# Substitutions in a nanobody against human NXNL2

The starting design is a 126-residue nanobody (VHH) with no reliably predicted position on its target, human nucleoredoxin-like protein 2 (NXNL2). All structures and outcomes here are computed, and none is measured in an assay.

Target sequence: MVDILGERHLVTCKGATVEAEAALQNKVVALYFAAARCAPSRDFTPLLCDFYTALVAEARRPAPFEVVFVSADGSSQEMLDFMRELHGAWLALPFHDPYRHELRKRYNVTAIPKLVIVKQNGEVITNKGRKQIRERGLACFQDWVEAADIFQNFSV

Starting nanobody: QLQLVESGGGLVQPGGSLRLSCEASGFTFSDYAMGWYRQAPGKQRELVAYITSGGSTNYADSVKGRFTISRDNAKNTVYLQMNSLRPEDTAIYYCAAGEYTIEWDSGSYEVTYDYWGKGTPVTVSS

This is the structural model for those sequences.
Amino acid sequence: MVDILGERHLVTCKGATVEAEAALQNKVVALYFAAARCAPSRDFTPLLCDFYTALVAEARRPAPFEVVFVSADGSSQEMLDFMRELHGAWLALPFHDPYRHELRKRYNVTAIPKLVIVKQNGEVITNKGRKQIRERGLACFQDWVEAADIFQNFSV
Amino acid sequence: QLQLVESGGGLVQPGGSLRLSCEASGFTFSDYAMGWYRQAPGKQRELVAYITSGGSTNYADSVKGRFTISRDNAKNTVYLQMNSLRPEDTAIYYCAAGEYTIEWDSGSYEVTYDYWGKGTPVTVSS
């Protein structure tokens, strides 16, 4: 994860700051590009929340999975309200971190919502995470964790 | 995988009506935008209508006021009610399912259709 987020900090929906490396180490990472006023983002976010909750928040043995929201919102307040209203208990790049735009460019994100699943080194496992979750549900995570070469017991 | 099967096409006289159906199988399609496209012989496939997962609709100018798209998420089915049919409506009609997105810079809606039915022919002639 150091290759793409390095020494950066991430935020929770409550405004707490966490170090990206510590939060993301040894996990499959989903980069979630979305915005509050984007209708398809609002339609997909609850499905992603259910997916995350089943794998991580309500699992007996949480899966090695984390979501990093990369906001396309127009203001810090819109971003925060969106996270509080619809998001799961995952993380985000701070609104004022210009690295949001570097990630957009790196992964060639021209339209939202977009869910890009990456390895620890930033290599793309799939840029069709939204489609895979919709079509296969929780089963798609097994493919992602295998592609990431993460060998950890979890309940799903 | 999601599969789409159209039905309801056929031969009809000008001024007549047809109702096309497209049944999806494989999983709940409530998160998909659903569309109807048509292709007349020798022409490019063109959008007729689409309906978003939230129920918002859009129509080609040539069919506004005559065609109505609707969806029944409980039956995984999208419909196209075609009224006041004209000879120029003659085409093969395809059901499509895909993701709609908002282009980051412009705010424009984009739809990427990943799944297509085999089509149902509609002929409007006297």

Numbering runs sequentially along each chain and follows no antibody scheme. Residues belong to the nanobody unless labelled as the target's. Each variant is made from, and compared with, the best design so far, called the reference.

## Y50F and T112Y

What follows from removing a hydroxyl in CDR2 with Y50F and adding a ring in CDR3 with T112Y?

Prediction: The variant fares as poorly as the start, which remains the reference. Neither settles into a dependable pose, so there are no contacts to compare.

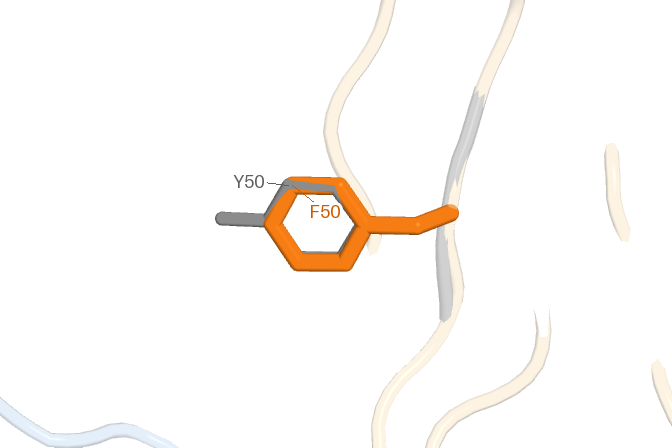
Y50F, with the old binder laid onto the new pose and no target residue near enough to draw; close-ups show old side chains in gray, new ones in orange and target residues in blue. Dashes in these pictures mark polar contacts in a single prediction; the description keeps to bonds found in a majority of the models.

## Y50F and S53R

What if Y50F is paired with S53R, a positive charge in CDR2?

Prediction: The pair comes out ahead and becomes the reference. A defined pose appears, with R53 hydrogen bonding to the backbone of target D43, in a helix. F50 makes no lasting contact, and its contribution is unclear.

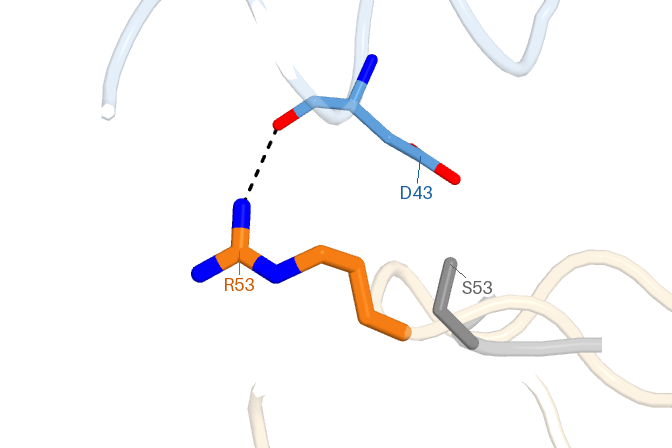
S53R beside target D43.

## T28D and R53S

How does T28D in CDR1 fare alongside the reversal R53S?

Prediction: The variant is about level by the score and is not kept. D28 grazes target R134, where threonine had no regular partner. S53 hydrogen bonds to target D43, and the backbone of Y100 gains a bond to target R130. The pose evidently does not require arginine at 53.

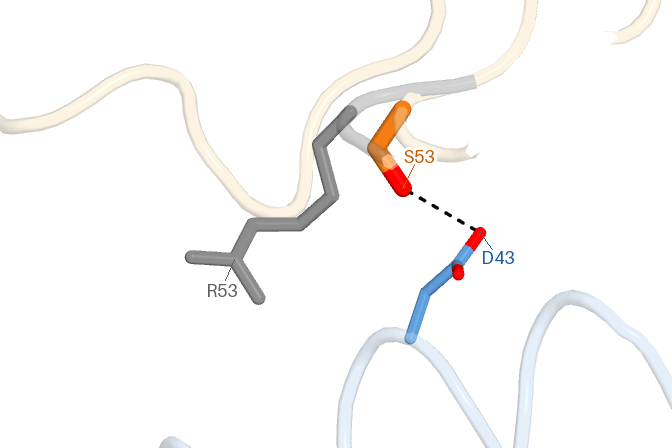
R53S beside target D43.

## R53T

What does R53T, a small hydroxyl-bearing side chain, do alone?

Prediction: It is expected to help and is carried forward. T53 hydrogen bonds to target D43, replacing arginine's bond to that residue's backbone. In CDR3, D114 gains packing against target K131 and a salt bridge with target R134, and Y115 meets target E135. The backbone of D31 loses its bond to target R134. The benefit may come from this wider resettling.

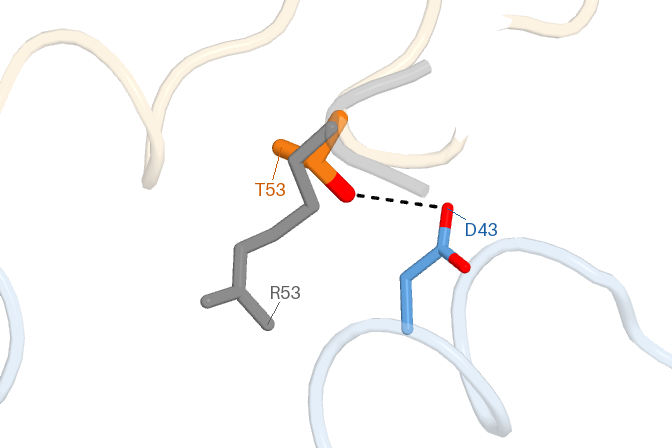
R53T beside target D43.

## T28E and T53S

What comes of combining an acid in CDR1, T28E, with T53S?

Prediction: Little changes by the score, and the reference stands. E28 only brushes target R134, while serine preserves the hydrogen bond to target D43. The Y100 backbone gains a bond to target R130, perhaps offsetting the contacts lost by Y109 with target P40 and by D114 with target K131 and R134.

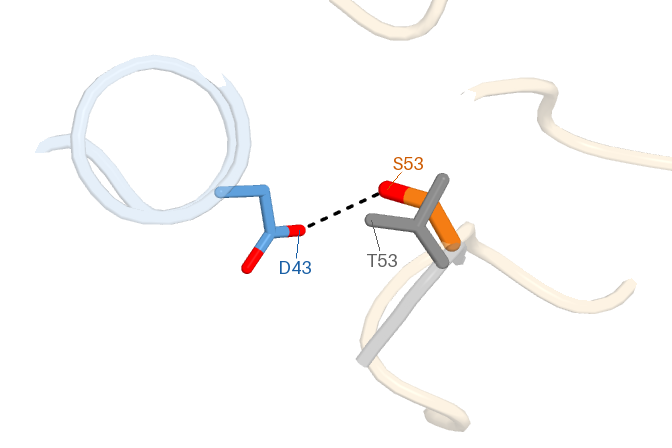
T53S beside target D43.

## T53S and S56Y

How does T53S do with S56Y, an aromatic ring in CDR2?

Prediction: The variant is slightly superior by the score, and both substitutions are kept. Position 53 still bonds to target D43, and neither residue at 56 engages the target steadily. The small gain may arise elsewhere: T28 bonds to the backbone of target R134, Y32 rests against target E135, and the Y100 backbone bonds to target R130. Y109 leaves target P40, however, and D114 loses its bridge to target R134.

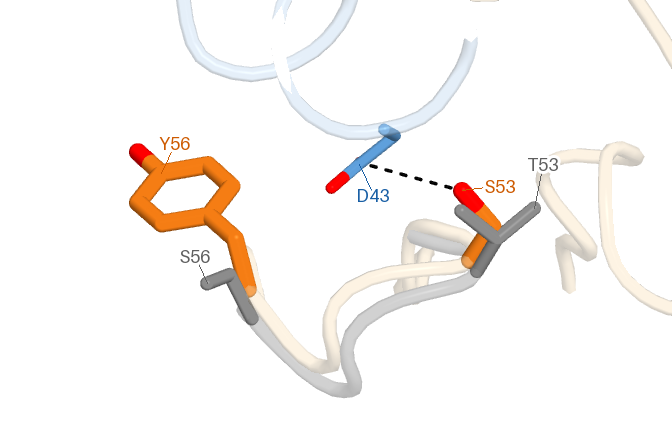
T53S and S56Y with target D43.

## Y56S and S108T

What is the effect of Y56S together with S108T in CDR3?

Prediction: The result is roughly a tie, and the reference is unchanged. Neither position has a persistent contact before or after. F27 leaves target E135 and T28 loses its bond to target R134, which suggests that these contacts matter little.

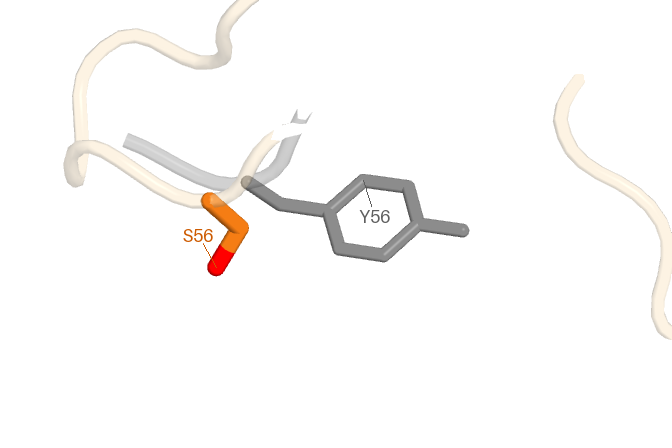
Y56S, with no target residue close enough to draw.

## Y56R

What happens when Y56R exchanges the ring for a positive charge?

Prediction: It is predicted to stabilize the complex greatly and gives the new reference. Unlike tyrosine, R56 lies against target A39 and forms a salt bridge with target D43. Its reach and charge plausibly suit this acidic spot. D31 also gains packing on target F44, while S53, T28 and Y32 lose contacts with target D43, R134 and E135, respectively.

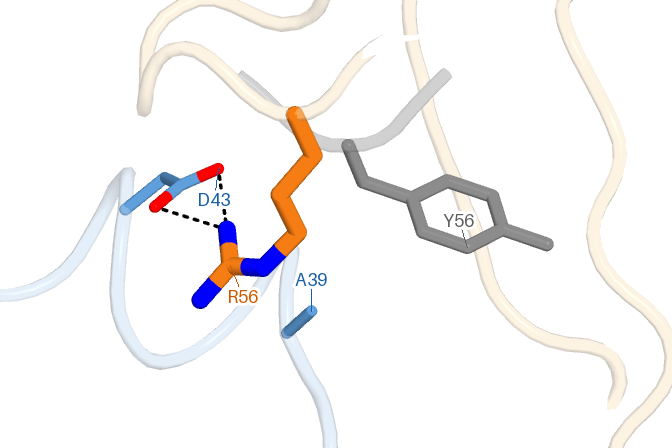
Y56R with target A39 and D43.

## Y100W and W104Y

How does CDR3 respond to the aromatic exchanges Y100W and W104Y?

Prediction: The variant is about even with the reference and is set aside. W100 retains the packing on target P40 and the backbone bond to target R130, and adds target A39. Y104 keeps much of tryptophan's site, giving up target F33 and V109 while packing on target T110. E99 loses its salt bridge with target R130. Gains and losses may cancel.

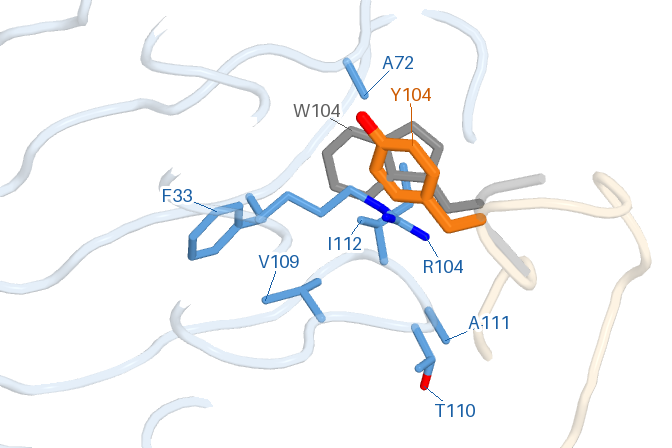
W104Y among target F33, A72, R104 and V109 to I112.

## D31Y and R56F

What if D31Y in CDR1 and R56F in CDR2 replace charges with rings?

Prediction: The variant comes out far behind and is dropped. Y31 lies against target L47 and R134 but cannot reproduce aspartate's salt bridges with target R130 and R134. F56 loses arginine's contacts with target A39 and D43. Backbone bonds from G54 to target D43 and from Y100 to target R130 also vanish. Lost charge pairing is a likely cause, though neither substitution is isolated.

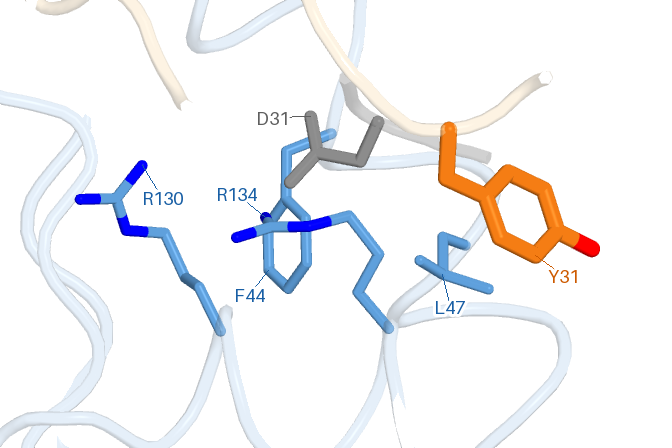
D31Y with target F44, L47, R130 and R134.

## R56S and W104L

What follows from shrinking side chains with R56S and W104L?

Prediction: The pair is expected to hurt, so the reference stays. S56 gives up target A39 and D43. L104 keeps the backbone bond with target T110 but loses target F33, A72 and V109, probably filling the site less well than tryptophan. D31 also loses its bridges to target R130 and R134, so several causes are possible.

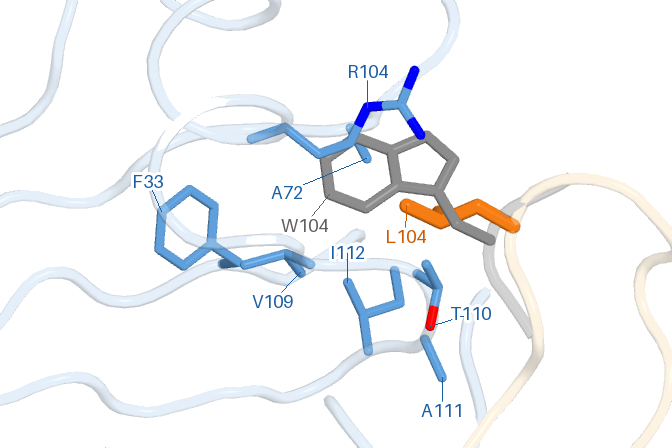
W104L among target F33, A72, R104 and V109 to I112.

## R56S and E110T

How does R56S fare with E110T, which removes an acid from CDR3?

Prediction: No clear difference emerges, and the variant is not adopted. Position 56 again loses target A39 and D43, while 110 has no stable partner either way. Given the earlier large gain from arginine, the contacts do not explain this tie.

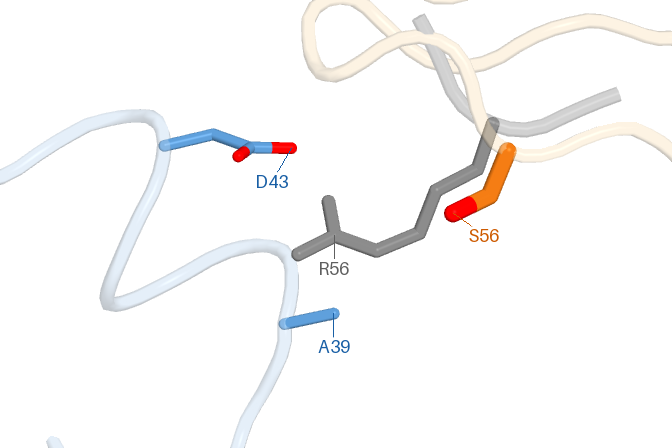
R56S with target A39 and D43.

## R56S and D105P

What does R56S do alongside D105P, a proline in CDR3?

Prediction: The variant comes out slightly ahead and becomes the reference. This is despite losing the salt bridges from R56 to target D43 and from D105 to target R104, which proline only skims. W104 trades target V109 for target A35. Proline restricts the backbone and may favor a useful loop shape, though the contacts cannot establish that.

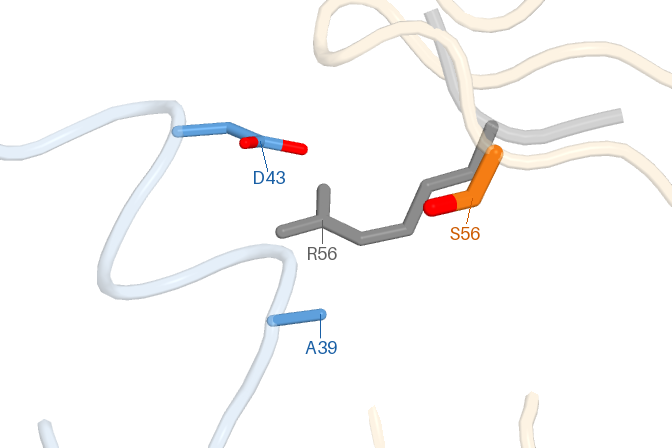
R56S near target A39 and D43.

## I102M

What is the effect of I102M, a more flexible hydrophobic side chain in CDR3?

Prediction: It is predicted to destabilize the complex and is not kept. Like isoleucine, methionine sits against target C38 and P40 and pairs its backbone with that of target I112. The cost may lie in CDR1, where D31 loses target F44 and its bridges to target R130 and R134. New contacts from F27 and T28 apparently do not compensate.

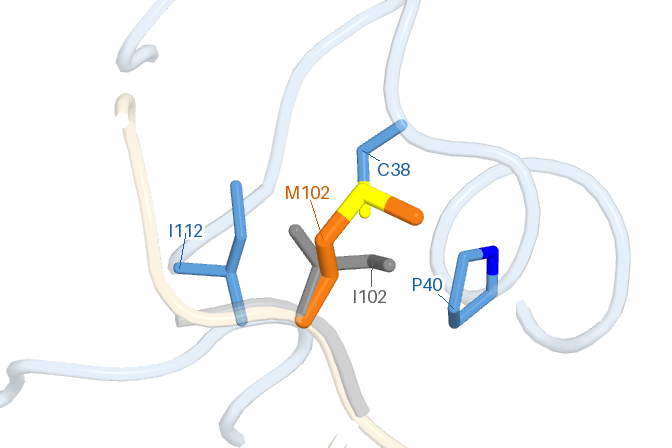
I102M with target C38, P40 and I112.

## S30R, S53Y and I102M

What if I102M comes with S30R in CDR1 and S53Y in CDR2?

Prediction: The variant is superior by the score, and all three substitutions are kept. Where S30 only grazed target L47 and R134, R30 lies along target L47 and forms a salt bridge with target D50. Y53, like the serine it replaces, hardly reaches target D43, and position 102 keeps its contacts. D31 adds target L47, and Y100 gains packing and a hydrogen bond with target D43. Since methionine alone is unfavorable, the gain probably depends on the other substitutions, with R30 a plausible but unproven source.

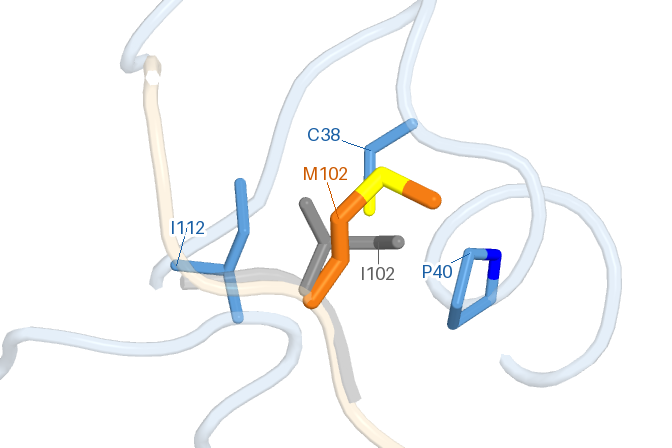
I102M beside target C38, P40 and I112.

## The final design

This last variant is the best overall. It carries S30R, Y50F, S53Y, I102M and D105P, comes out far ahead of the start in the prediction, and has a confidently modelled interface.

Final nanobody: QLQLVESGGGLVQPGGSLRLSCEASGFTFRDYAMGWYRQAPGKQRELVAFITYGGSTNYADSVKGRFTISRDNAKNTVYLQMNSLRPEDTAIYYCAAGEYTMEWPSGSYEVTYDYWGKGTPVTVSS

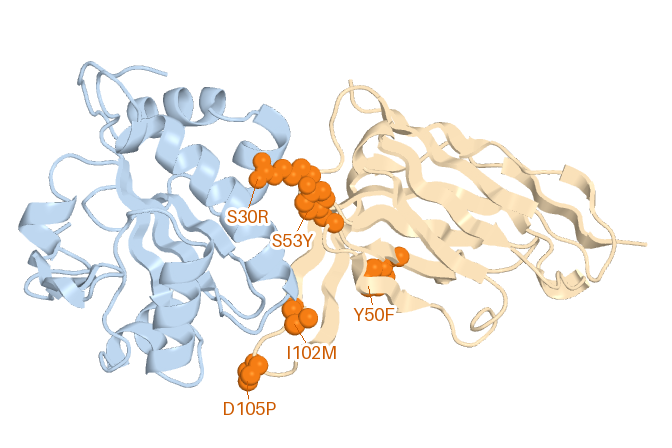
The whole final complex, with the target in pale blue, the binder in pale orange and side chains that differ from the start as orange spheres.

## What NXNL2 wants from a binder

The predictions favor complementary charges along the target's helices. Acidic D31 and E99 pair with target R130 and R134, D114 with target K131, and basic R30 with target D50. Nearby, Y32 and Y115 hydrogen bond to target E135. Target D43 takes hydrogen bonds from Y100 and the G54 backbone; arginine at 56 can also serve it but is dispensable.

In CDR3, they favor an aromatic residue at 100 against target P40, a hydrophobic one at 102 against target C38 and P40, and an aromatic one at 104 among the target's loops. Backbone bonds from 102 and 104 to target I112 and T110 persist through the substitutions tried there. Methionine at 102 shows no advantage of its own.

The predictions argue most consistently against disturbing D31, since every variant that falls behind loses its salt bridges, directly or through a change elsewhere. A ring at 31 and leucine at 104 are best avoided, although each is tested only alongside the loss of R56.